Biochemist: The target is HlyU, a bacterial transcriptional activator. Its sequence is: MRDMQKNVQAASKLLKTMANTSRLMVLCNIVKQEHTVSELEKLIGLSQSALSQHLSRLRYEGIVEYRREGQNVYYSLKDDSVRRVLEVLYDIYCETDNE

The starting design is a 94-residue minibinder: SSQQRFNQAVLEYGHAKGDGDIETAAFLAALYRAMARSKERVQKVVRRFGRTVTDPEERRIVREYQRELAASSGESDELRDLGADFLERLAAAV

Predicted complex (target, then binder):
Amino acid sequence: MRDMQKNVQAASKLLKTMANTSRLMVLCNIVKQEHTVSELEKLIGLSQSALSQHLSRLRYEGIVEYRREGQNVYYSLKDDSVRRVLEVLYDIYCETDNE
Amino acid sequence: SSQQRFNQAVLEYGHAKGDGDIETAAFLAALYRAMARSKERVQKVVRRFGRTVTDPEERRIVREYQRELAASSGESDELRDLGADFLERLAAAV
């Protein structure tokens, strides 16, 4: 019961953060595997500055994280709920039927 | 490249519709993912999107794209070029 209010706040914040095409494209590219900023630039076509701002917001909100390996910095999903939301959104648009 | 053109069209249409439009962002994310999979998945996403469109000009653009998709070979560059054309037309109609 008490956890419901906390969960609603968290869900609302997640949906607000995801309600941006650029951020959704970032999330779509890291849902299955991690990527460097340079790789995401090439995959998406965002400028480095725009991408850095989106990644910074996503990291501040606890949605993504990064790790350092050698000279590379890799971004990945931190929050599994984002993966589930992306899958639901894709299923809504791509669910099999003959309609 | 066709991929870069399509990605740019996604970003531009998303920007034209504005931050906070979850319905548009969800559609574009689904379309973006479908483009990596197949013509059939793109058709499903567009069909679902078309059900939500109420503006007559946007409906015309969607129907035109559906005809183009049906006639297409399904090759990835062609799908992306057609998709970019479609999103550019939608953005111009905003």
């Amino acid at each position: 019961m008490r956890d419901m209010q906390k969960n609603v706040q968290a869900a609302s914040k997640l949906l607000k953060t995801m309600a941006n095409t650029s951020r959704l494209m970032v999330l779509c590219n890291i849902v299955k595997q991690e990527h460097t900023v340079s790789e995401l630039e090439k995959l998406i076509g965002l400028s480095q500055s725009a991408l850095s701002q989106h990644l910074s917001r996503l990291r501040y909100e606890g949605i993504v994280e990064y790790r350092r390996e050698g000279q590379n910095v890799y971004y990945s999903l931190k929050d599994d709920s984002v993966r589930r939301v992306l899958e639901v959104l894709y299923d809504i648009y791509c669910e099999t039927d003959n309609e | 490249s066709s991929q870069q053109r399509f990605n740019q069209a996604v970003l531009e249409y998303g920007h034209a519709k504005g931050d906070g439009d979850i319905e548009t962002a969800a559609f574009l994310a689904a379309l973006y993912r479908a483009m990596a999979r197949s013509k059939e998945r793109v058709q499903k996403v567009v069909r679902r999107f078309g059900r939500t469109v109420t503006d007559p000009e946007e409906r015309r653009i969607v129907r035109e794209y559906q005809r183009e998709l049906a006639a297409s070979s399904g090759e990835s560059d062609e799908l992306r070029d057609l998709g970019a054309d479609f999103l550019e037309r939608l953005a111009a109609a905003v």

Where does it sit?

Structural biologist: Across a mostly helical surface that includes the target's Ala19 to Asn29, Leu43 to Leu46, and Leu89 to Cys94. Both the structures and the effects on binding come from computation rather than measurement.

Biochemist: With the swaps D19S, L28R and R33K, would the binder hold on more firmly?

Structural biologist: No, far less firmly, by prediction. Originally, binder Asp19 bonds with target Asn20 and Arg23, Leu28 rests on target Thr21, and Arg33 lies against target Cys28 and Tyr90. The variant has no reliable placement, and no single swap can be blamed.

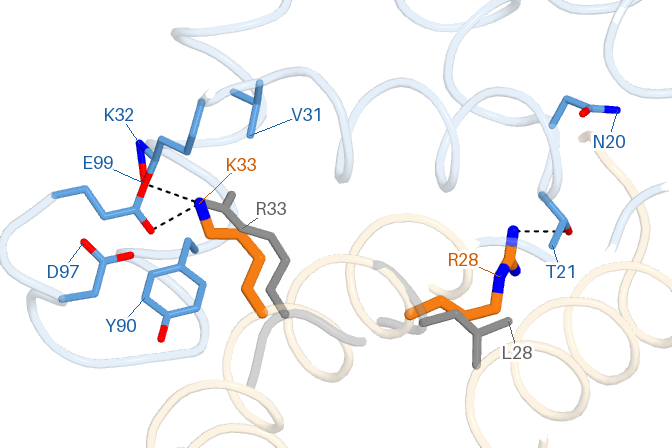
R33K and L28R near target Thr21 and Tyr90, with old side chains gray, new ones orange and target residues blue. Throughout, dashed lines are the polar contacts of just the one model drawn; only those that persist from model to model count as bonds in the text.

Biochemist: Is the R48K variant stronger or weaker than the starting design?

Structural biologist: Weaker, in the model. Like arginine, this helix 3 lysine hydrogen-bonds to the backbone of target Ile92 and touches Ile92 and Tyr93. It even adds a salt bridge to target Glu95, so the contacts don't explain the loss.

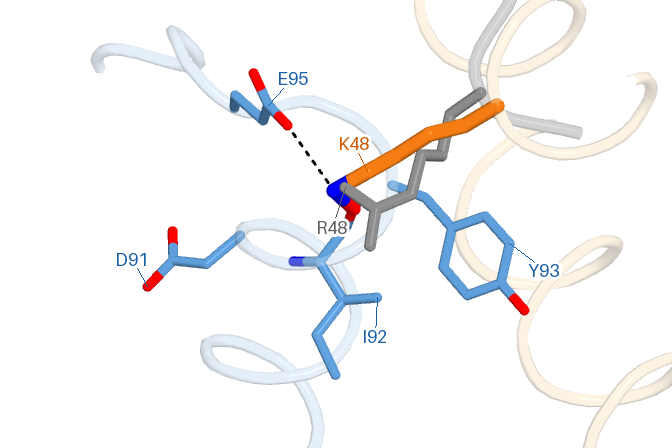
R48K beside target Ile92, Tyr93 and Glu95.

Biochemist: Suppose A30I were present. Would the binder be poorer?

Structural biologist: Yes, it is predicted to be poorer. Ala30 in helix 2 touches target Tyr93, and isoleucine also reaches Leu89 and Tyr90. But binder Phe27 loses its contact with Tyr93, suggesting that the branched side chain disturbs the neighboring fit.

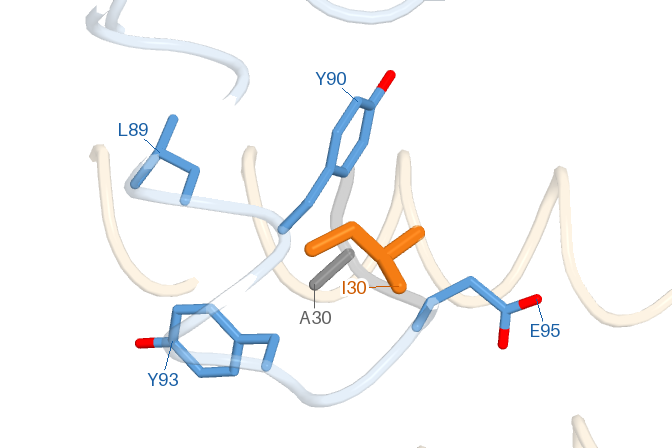
A30I with target Leu89, Tyr90 and Tyr93.

Biochemist: Does combining I22L, Y32N and E40R gain or lose affinity?

Structural biologist: It loses predicted affinity. Tyr32 in helix 2 lies against target Met25 and hydrogen-bonds to Asn29 and the Leu43 backbone, whereas the shorter asparagine only grazes Met25. That is a plausible cause, since binder position 22 still meets target Ala19 and position 40 makes no lasting contact either way.

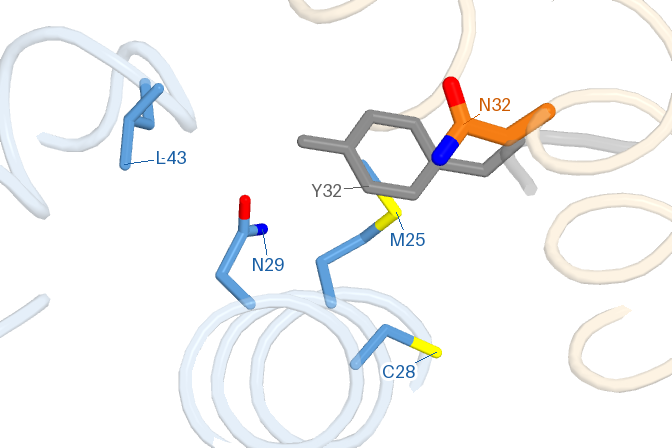
Y32N with target Met25, Asn29 and Leu43.

Biochemist: Would A29V, R48V and F49I likely compromise the hold?

Structural biologist: Unlikely; the modelled hold stays about the same. Binder position 29 still touches target Leu24. Val48 keeps contact with target Tyr93 but gives up the Ile92 hydrogen bond, and position 49 loses a faint brush with Tyr93. The starting design remains the best design so far.

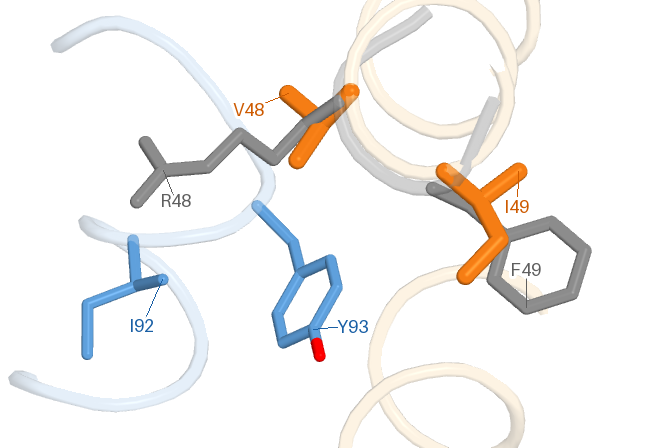
R48V and F49I near target Ile92 and Tyr93.

Biochemist: With I22L, A25S and V94A, would it grip more firmly?

Structural biologist: Yes, the predicted grip is firmer. In helix 2, Leu22 reaches target Leu15 as well as Ala19. Where Ala25 only skims the surface, serine brings a small hydroxyl and hydrogen-bonds to the backbone of target Asn20 and Thr21. Binder position 94 has no steady contact before or after. The new bonds may help, though their effect isn't isolated. All three swaps carry forward.

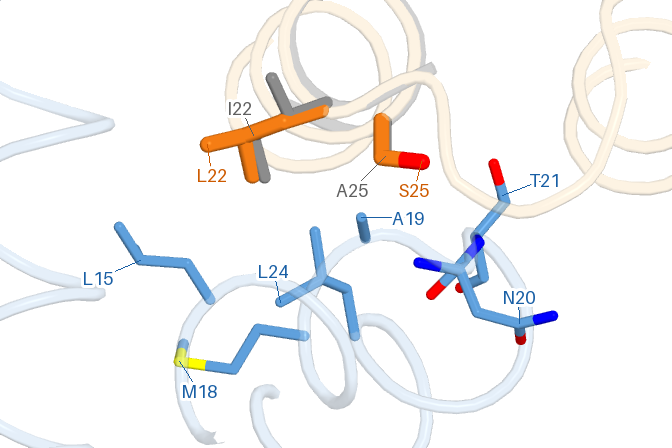
A25S and I22L with target Leu15, Ala19, Asn20 and Thr21.

Biochemist: Is a variant with G14A, R33I and R41Q stronger or weaker than the best design so far?

Structural biologist: Much weaker, as computed, with no dependable binding arrangement. Binder Gly14 and Arg41 make only glancing contacts beforehand, but Arg33 touches target Cys28 and Tyr90, bonds to the Leu86 backbone and pairs with Glu87. Isoleucine cannot supply those polar interactions, which may contribute.

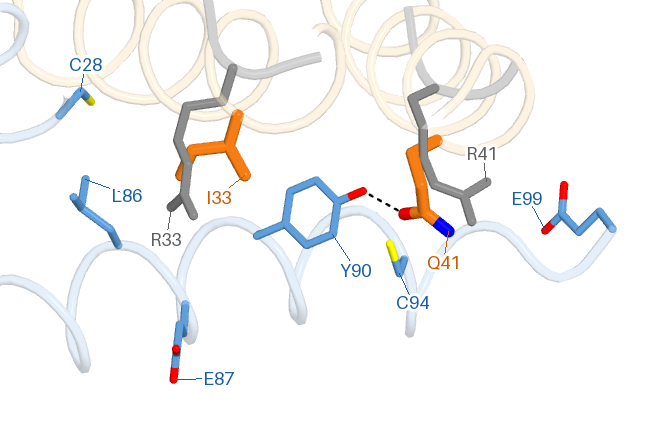
R33I and R41Q near target Cys28, Glu87, Tyr90 and Cys94.

Biochemist: Suppose it carried N7L, H15Y and D19F. Would it bind more poorly?

Structural biologist: Yes, far more poorly in the prediction, which cannot place it with confidence. Before the swaps, binder Asn7 bonds to the target's Leu43 backbone, His15 grazes target Ser22, and the loop residue Asp19 engages target Asn20 and Arg23. Hydrophobic replacements at 7 and 19 would presumably forfeit those polar links.

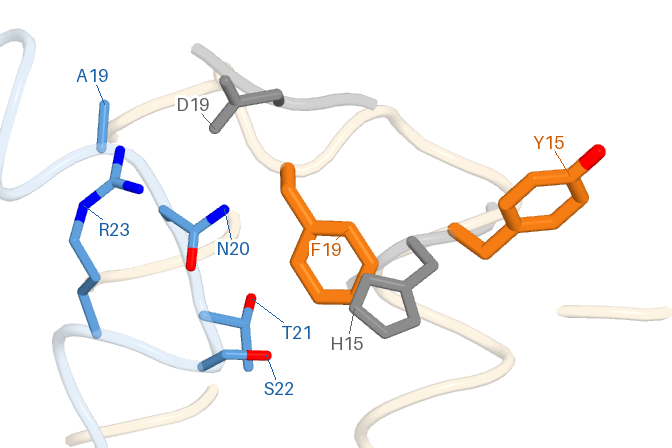
H15Y and D19F, laid onto the earlier design's pose, near target Asn20, Ser22 and Arg23.

Biochemist: Explain whether S25A, R33F and T54R together gain or lose affinity.

Structural biologist: They lose a great deal of computed affinity. Binder Ala25 lacks serine's backbone hydrogen bonds. Phe33 still covers target Cys28 and Tyr90 but drops the links to Leu86 and Glu87, while binder loop position 54 has no stable partner. Packing alone apparently doesn't replace these polar contacts.

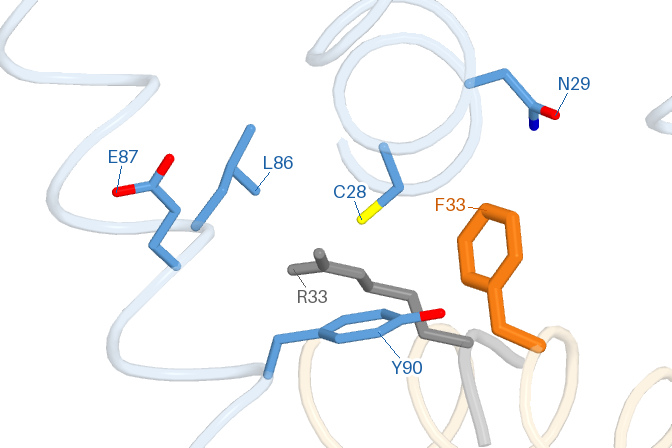
R33F with target Cys28, Leu86, Glu87 and Tyr90.

Biochemist: Would R48K compromise the hold of the best design so far?

Structural biologist: Yes, the model again favors arginine. This time lysine keeps touching target Tyr93 but loses the hydrogen bond to the Ile92 backbone. That is at most a partial explanation, since the earlier lysine variant keeps the bond and still falls behind.

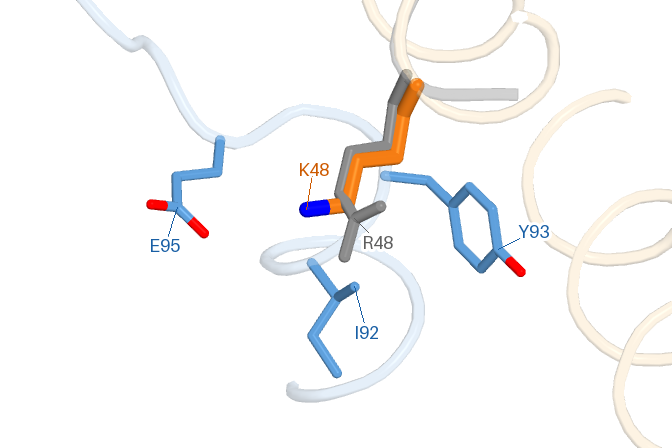
R48K with target Ile92, Tyr93 and Glu95.

Biochemist: With Q4D, would the binder hold more firmly?

Structural biologist: No, the expected hold is about as firm as before. Gln4 in helix 1 has no regular partner, and aspartate only brushes target Lys42, perhaps too loosely for their opposite charges to matter. The swap isn't kept.

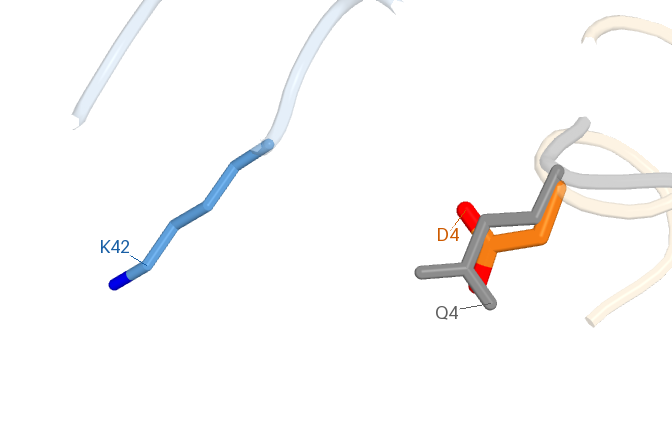
Q4D near target Lys42.

Biochemist: Do E23P, E40K and K44S make a stronger or weaker binder?

Structural biologist: Stronger, by prediction. In helix 3, Lys44 leans on target Cys94, whereas serine hydrogen-bonds to the Glu95 backbone. Binder position 23 still just grazes target Tyr93, and 40 still lacks a steady contact. Binder Tyr32 also regains a bond to target Leu43, so the benefit may be spread out. All three are kept.

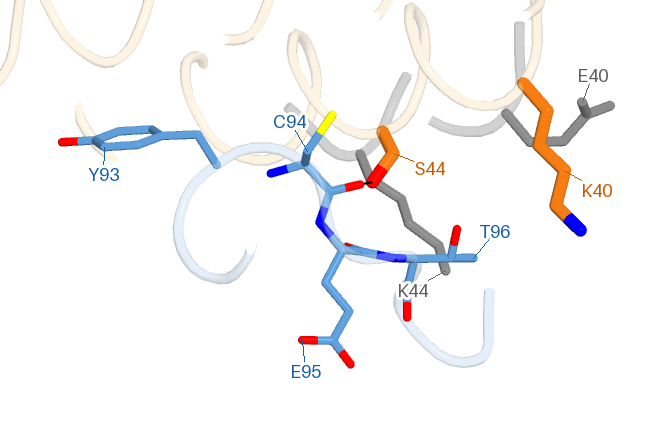
K44S and E40K with target Cys94 and Glu95.

Biochemist: Suppose A29F were added. Would the binder become poorer?

Structural biologist: No, it is modelled as a better one. Ala29 in helix 2 touches only target Leu24, while phenylalanine also reaches Cys28, Leu86, Leu89 and Tyr90. The ring seems to fill a hydrophobic pocket that alanine and the earlier valine cannot span, outweighing lost hydrogen bonds to target Thr21 and Leu43. It carries forward.

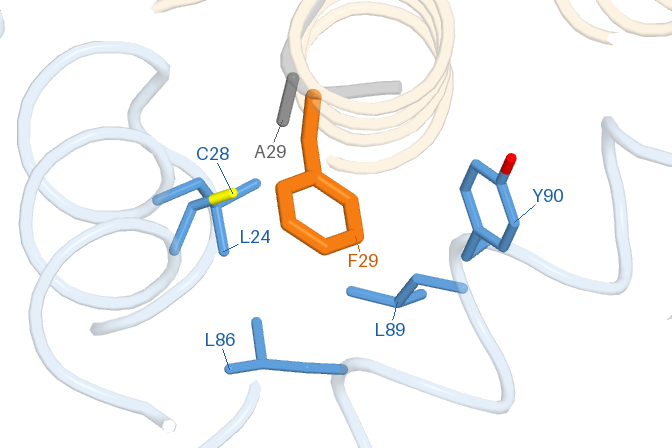
A29F among target Leu24, Cys28, Leu86, Leu89 and Tyr90.

Biochemist: Does a variant with L11Y, S25Y and Y32I gain or lose affinity?

Structural biologist: Its predicted affinity drops sharply, and no convincing complex emerges. Beforehand, binder Leu11 nestles among target Ser22, Met25, Ile44 and Leu46, Ser25 bonds to the target's Asn20 backbone, and Tyr32 bonds to target Asn29. Tyrosines may crowd the first two sites, and isoleucine cannot make the last bond.

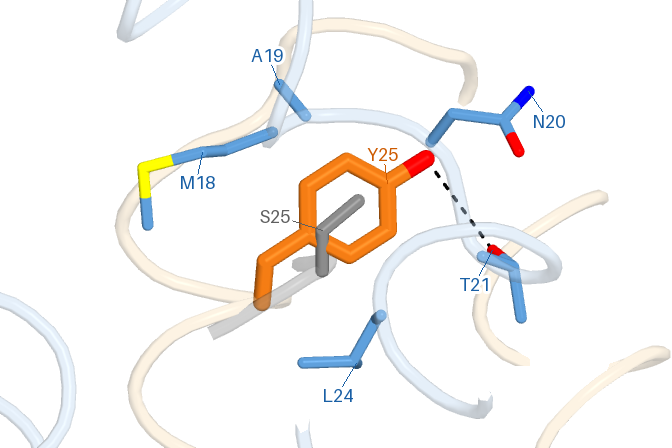
S25Y near target Ala19, Asn20 and Thr21.

Biochemist: Would Y32F alone likely compromise the hold?

Structural biologist: Yes, severely, according to the model. The ring still rests on target Met25 and Cys28, but the hydrogen bond to Asn29 disappears with the hydroxyl. Other contacts go too, including binder Arg33's salt bridge to target Glu87, so the hydroxyl may help seat the wider interface.

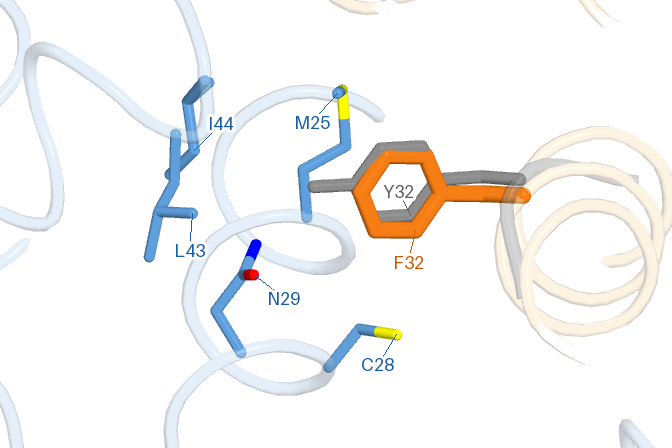
Y32F with target Met25, Cys28 and Asn29.

Biochemist: With R41M, would it hold more firmly?

Structural biologist: No, less firmly, as computed. Arg41 in helix 3 now touches target Cys94 and forms a salt bridge with Glu99. Methionine keeps only the Cys94 contact, which points to the missing charge.

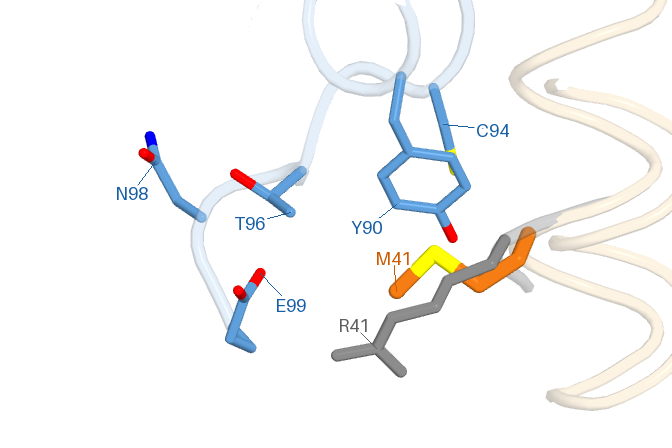
R41M beside target Cys94 and Glu99.

Biochemist: Which design is best overall?

Structural biologist: The one carrying I22L, E23P, A25S, A29F, E40K, K44S and V94A. It is predicted to bind far better than the start, with a confidently modelled interface: SSQQRFNQAVLEYGHAKGDGDLPTSAFLFALYRAMARSKKRVQSVVRRFGRTVTDPEERRIVREYQRELAASSGESDELRDLGADFLERLAAAA

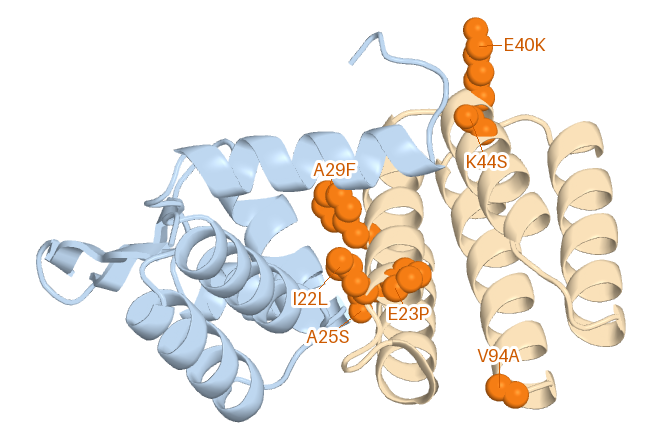
The final complex, with the target pale blue, the binder pale orange and side chains that differ from the start as orange spheres.

Biochemist: So what does this target want from a binder?

Structural biologist: The predictions favor a hydrophobic center surrounded by polar contacts. Single swaps give the clearest evidence: binder Phe29 in the pocket around target Leu24 and Leu89, Tyr32 bonding to target Asn29, and Arg41 pairing with target Glu99. Arginine also beats lysine at binder position 48, although valine is tolerated in one combination.

Grouped swaps suggest, less certainly, keeping the binder's small serines at 25 and 44 for bonds to the target backbone, Asn7, Asp19 and Arg33 for polar links, and leucines at 11 and 22 for packing. The models argue against isoleucine at 30, against removing Tyr32's hydroxyl or Arg41's charge, and possibly against bulky rings at 11, 19 and 25.